Biochemist: The target is a histidine triad (HIT) family protein, and the binder is a 65-residue minibinder.
Target sequence: MFARADCVFCAIEAGDAPAKIVARWLDAIAFTPLNPVTPGHTLVIPRVHVPDAVTDPAVTAATMHRAAGFAHEAFDHCNLITSVGEPATQTVFHLHIHVVPRTAGDGLLLPWTPQHAARYLTQD
Starting binder sequence: SLREASDEVTADVYEQVYPKADPETQVKIKALFEATMASDDLAERKRLMSKLLETGGMPGLMNQN
Both the structures and the verdicts on binding discussed here come from computation; none has been measured. First substitution: M58Y, in a loop near the binder's C-terminal end. Does this variant gain or lose affinity compared with the template?

Structural biologist: Neither; affinity is predicted to hold about level, so the template stays as it was. M58 packs against the target's P18. In the modelled variant the binder shifts, and Y58 rests on the target's P39 instead, while the binder's K46 picks up the target's E73. Tyrosine's flat ring suits proline, so one proline contact may simply be standing in for another.

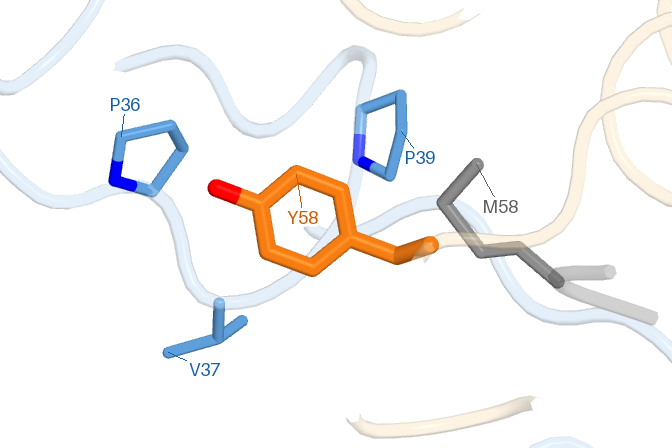
Close-up of M58Y with the old binder laid onto the new pose: old side chain gray, new one orange, and the target's P36, V37 and P39 blue. Only one of the repeated predictions is pictured each time, with dashes for its possible hydrogen bonds; the text goes by what most predictions agree on, which may be fewer bonds.

Biochemist: Next is T25I, on the second helix. Claim: this variant and the template bind the target about equally. True or false?

Structural biologist: True, about equally, by the prediction, and the template is unchanged. T25 has no steady contact with the target, and neither does I25. Swapping a small polar side chain for a greasy one probably matters little to binding where the target is out of reach.

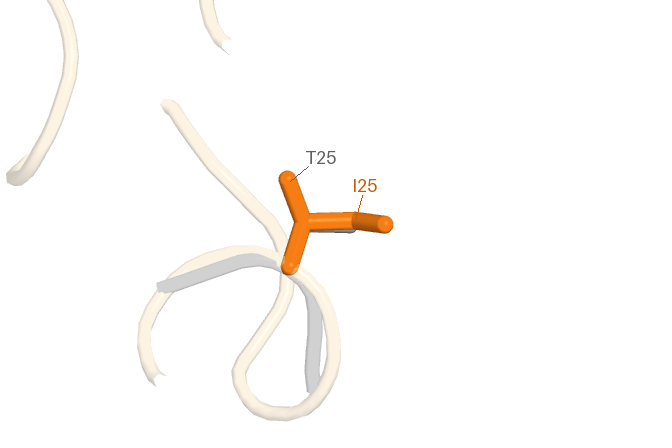
Close-up of T25I with the old binder laid onto the new pose; no target residue is close enough to be drawn.

Biochemist: Back to the C-terminal loop. Were the binder to carry M62K, how would it fare against the target relative to the template?

Structural biologist: Likely worse, so M62 stays. In the template, M62 lies against the target's L34 and N35. With K62 the model no longer settles on a pose that can be trusted, so there are no new contacts to read. A plausible reason is that lysine puts a positive charge where an uncharged, greasy side chain had been covering a leucine.

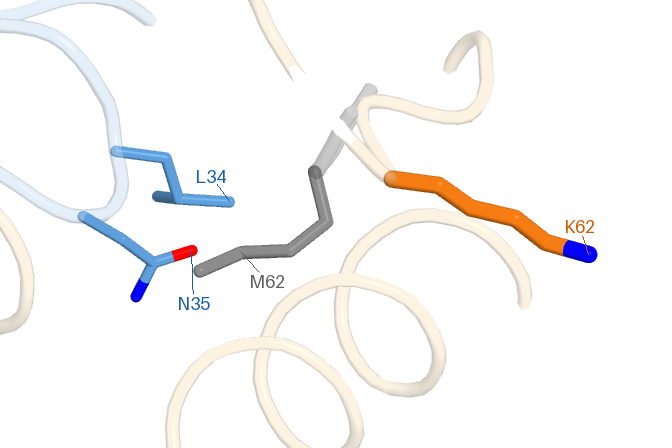
Close-up of M62K with the target's L34 and N35.

Biochemist: At the very first residue, would S1Y be a gain or a loss for binding to the target?

Structural biologist: A loss, and a large one by the prediction; the template keeps S1. That serine only grazes the target's P39. The variant gives no reliable pose, so what Y1 would touch is unknown. Tyrosine is much larger than serine, and it may not fit where the chain end passes close to the target.

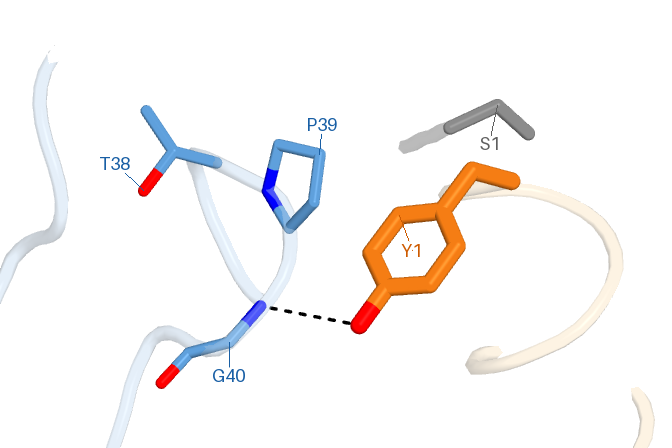
Close-up of S1Y with the target's T38, P39 and G40.

Biochemist: Now Q16F, on the first helix. In which direction does it push binding?

Structural biologist: Nowhere; it is expected to stay put, and the template does too. Q16 packs on the target's P18, and its side chain hydrogen-bonds to the backbone of the target's A19. Phenylalanine cannot make that bond. In the model the binder shifts, F16 packs on the target's P39, V9 reaches the target's V22, and K46 reaches the target's E73. The new greasy contacts may offset the lost hydrogen bond.

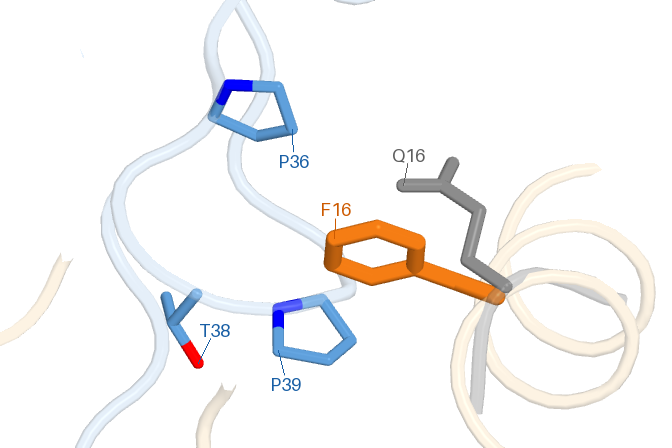
Close-up of Q16F with the old binder laid onto the new pose and the target's P36, T38 and P39.

Biochemist: Before I put K46L on the order sheet, tell me: does this third-helix substitution hurt binding to the target?

Structural biologist: Yes, binding is predicted to suffer badly, so K46 remains. The template's lysine makes only slight contact with the target's N35, and the leucine variant has no dependable pose. Leucine gives up lysine's charge and is a poorer match for a polar asparagine, but so light a contact doesn't account for so large a drop.

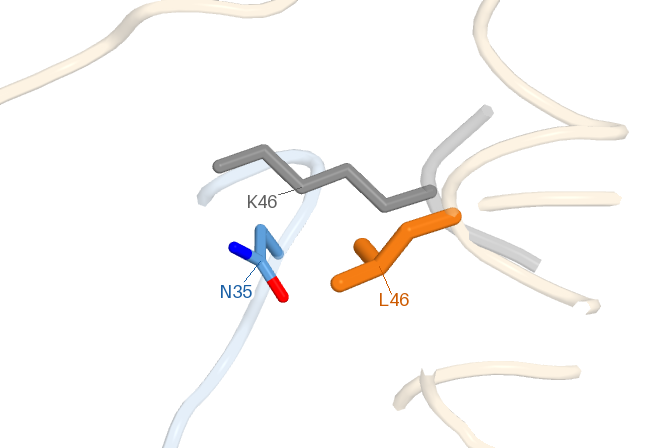
Close-up of K46L with the target's N35.

Biochemist: N65Q alters the last residue of the chain. Does that variant gain or lose affinity compared with the template?

Structural biologist: It loses affinity, according to the prediction, and N65 is kept. Yet the contacts look the same before and after: the binder's backbone at this position hydrogen-bonds with the target's T91 and V92 in both models. Glutamine is one carbon longer than asparagine, but the contacts don't show why that should matter.

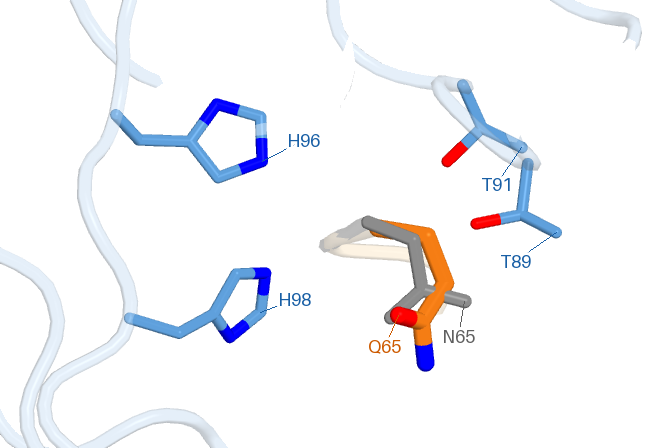
Close-up of N65Q with the target's T89, T91, H96 and H98.

Biochemist: At the first residue, consider S1W. Claim: the variant and the template bind the target about equally. True or false?

Structural biologist: False; the variant is predicted to bind far worse, and the template still begins with S1. The serine's touch on the target's P39 is light, and no trustworthy pose emerges with W1. Tryptophan, like tyrosine, is a bulky aromatic, and both fail here in the predictions, which fits a position short of room.

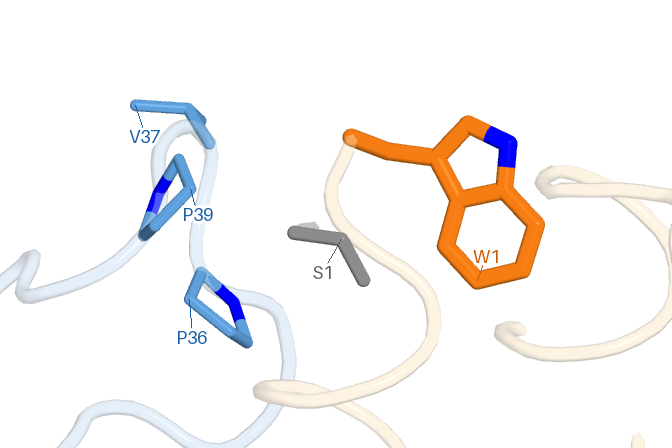
Close-up of S1W with the variant laid onto the earlier design's pose and the target's P36, V37 and P39.

Biochemist: Were the binder to carry L42N, on the third helix, how would it fare relative to the template?

Structural biologist: Likely better, so L42N is carried forward into the template. L42 has no steady contact with the target, and N42 does little more than brush the target's N35. The modelled pose shifts, though: the binder's L2 now also packs on the target's P39, and K46 packs on N35. A polar side chain may suit this spot near N35 better than a greasy one, but the shift makes that hard to separate from the rest.

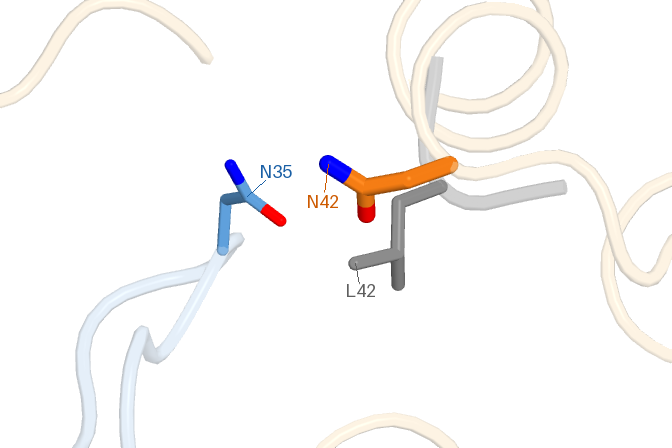
Close-up of L42N with the target's N35.

Biochemist: With L42N in place, would L2H, at the start of the first helix, be a gain or a loss for binding to the target?

Structural biologist: A loss, predicted to be large, so L2 stays. In this template L2 packs across a run of the target: P36, V37, T38 and P39. The histidine variant yields no pose worth trusting. Histidine is more polar than leucine, and probably a poor replacement on a mostly greasy patch.

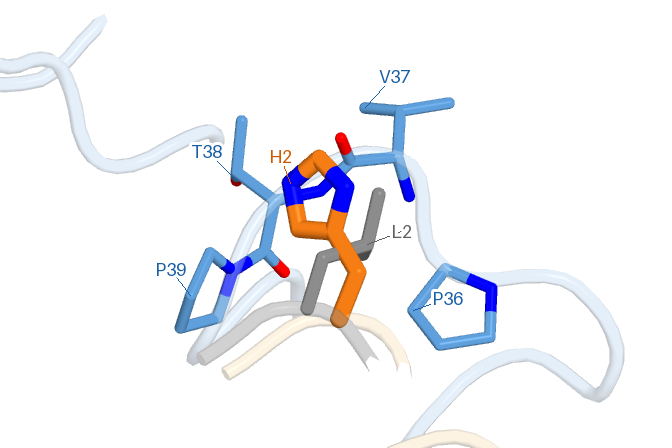
Close-up of L2H with the target's P36, V37, T38 and P39.

Biochemist: In the C-terminal loop, take N63I. In which direction does it push binding?

Structural biologist: Downward, by the prediction, and the template keeps N63. The asparagine hydrogen-bonds to the target's T91, whereas I63 has no steady contact. The pose also moves, and L2 loses the target's P39 while K46 loses N35. Isoleucine's side chain cannot hydrogen-bond, which likely explains at least part of the decline.

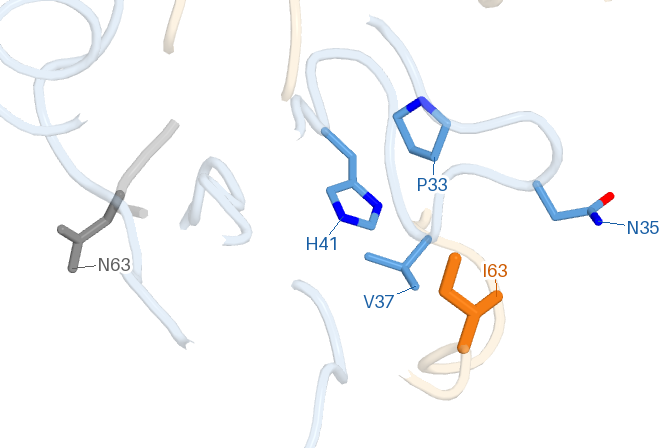
Close-up of N63I with the old binder laid onto the new pose and the target's P33, N35, V37 and H41.

Biochemist: Before I put S50D on the order sheet, tell me: does this third-helix substitution hurt binding to the target?

Structural biologist: No, it is actually predicted to help, and S50D joins L42N in the template. The contacts don't say why. Neither S50 nor D50 has a steady partner on the target, and the one listed change is a loss: L2 no longer packs on the target's P39. Any benefit would have to be indirect.

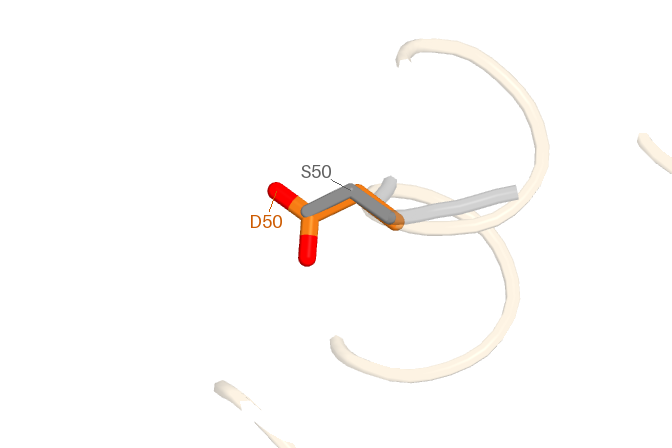
Close-up of S50D; no target residue is close enough to be drawn.

Biochemist: On that template, does L2S gain or lose affinity?

Structural biologist: It loses a great deal of affinity in the prediction, so L2 is retained. The leucine packs on the target's P36, V37 and T38. S2 makes only faint contact with V37, T38 and P39. Serine is small and polar, so it likely leaves much of this greasy patch uncovered.

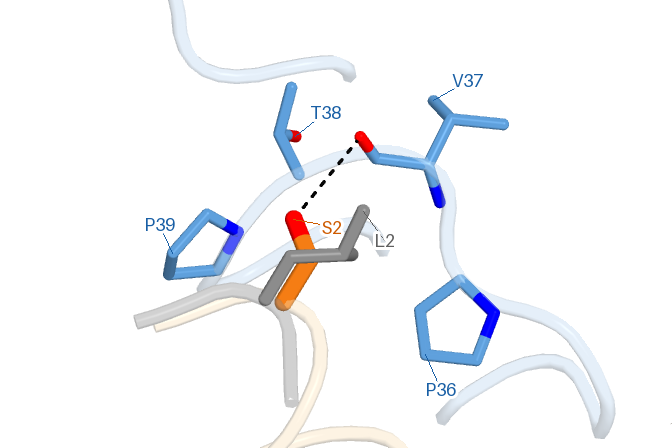
Close-up of L2S with the target's P36, V37, T38 and P39.

Biochemist: Now M58Y on the template carrying L42N and S50D. Claim: the variant and the template bind the target about equally. True or false?

Structural biologist: False; the variant is predicted to bind far better, and M58Y enters the template. On the original background the same substitution came out level, with Y58 on the target's P39. Here Y58 packs on the target's A17 and P18, just as M58 does. Around it, the binder's E8 forms a salt bridge with the target's K20 and V13 adds A19, while V9 lets go of K20 and L61 of L34. The ring against proline and the new charge pair may both contribute.

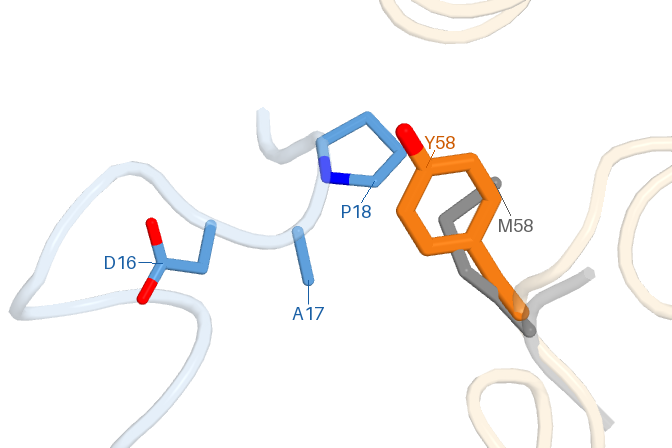
Close-up of M58Y with the target's D16, A17 and P18.

Biochemist: Were the binder to carry M62E, how would it fare against the target relative to this template?

Structural biologist: Likely worse, so M62 stays put. M62 packs on the target's L34; E62 gives that up for a hydrogen bond to the target's N35. Elsewhere E8 loses its salt bridge with the target's K20 and V13 loses A19, though V9 regains K20. Lysine was also predicted to be worse here, so a charge of either sign seems a poor substitute for methionine.

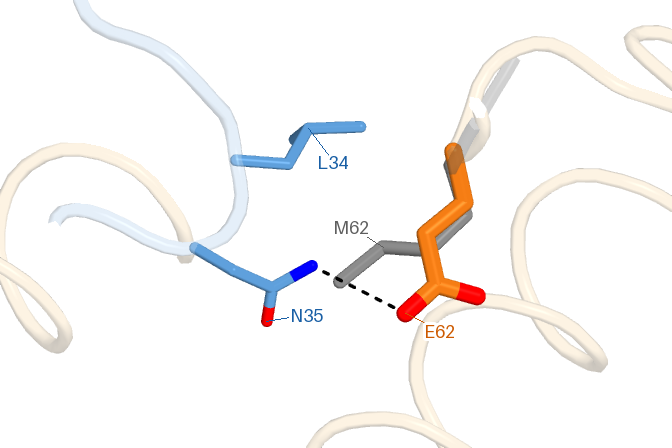
Close-up of M62E with the target's L34 and N35.

Biochemist: On the first helix, would D12Y be a gain or a loss for binding to the target?

Structural biologist: A loss, by the prediction, and D12 is kept. The aspartate lies against the target's K20, while Y12 turns to P18. The binder's E4 picks up a salt bridge with K20 and L2 gains P39, but L2 loses V37, and V9 loses T32 and P36. Removing a negative charge beside a lysine is probably part of the cost.

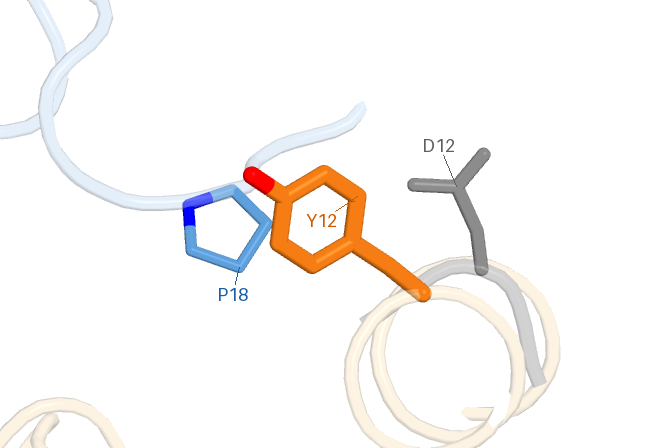
Close-up of D12Y with the old binder laid onto the new pose and the target's P18.

Biochemist: G60I is in the C-terminal loop. In which direction does it push binding?

Structural biologist: Sharply downward, as predicted, so the template keeps G60. The glycine just touches the target's V8, and I60 has no steady contact. Next door, L61 loses the target's A17 and P18, and V13 loses A19. L53 gains P18, and N63 and N65 gain backbone hydrogen bonds to T91 and H96, apparently without making up the difference. Isoleucine's bulk probably disturbs the loop that positions L61.

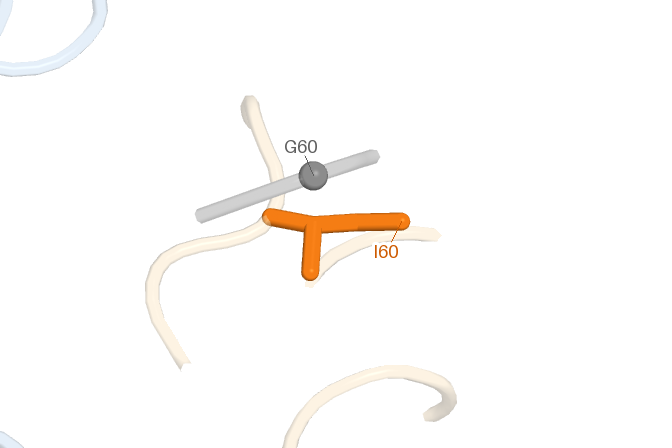
Close-up of G60I; no target residue is close enough to be drawn.

Biochemist: So which design stands at the end?

Structural biologist: The one carrying L42N, S50D and M58Y, predicted to bind far better than the starting binder, with a confidently modelled interface.
Final binder sequence: SLREASDEVTADVYEQVYPKADPETQVKIKALFEATMASDDNAERKRLMDKLLETGGYPGLMNQN

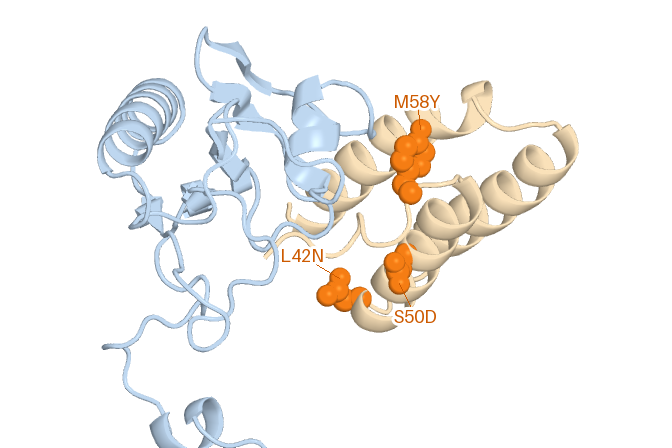
The whole final complex, target in pale blue and binder in pale orange, with the side chains that differ from the start as orange spheres.

Biochemist: What does this target want from a binder?

Structural biologist: The predictions favor a greasy first helix with acids beside it. L2 should stay large and greasy over the target's P36, V37 and T38, since histidine and serine both fail there. V9, V13 and V17 cover the stretch from P18 to P36, though they were never varied. Negative charge suits the target's K20: D12 packs on it and E8 pairs with it. Q16 is more forgiving, as phenylalanine comes out level.

In the C-terminal loop, an uncharged, greasy residue is favored at position 62, over L34. Tyrosine at 58 looks valuable against A17 and P18, but only on the background with L42N and S50D; which of those two matters to it is untested. Keep N63 for its hydrogen bond to T91, N65 at the chain's end, and G60 to leave L61 well placed. On the third helix, keep K46 near N35; L42N and S50D are favored too, for reasons the contacts leave largely open.

What to avoid is bulky aromatics at position 1, polar replacements at 2, charge at 62 and bulk at 60.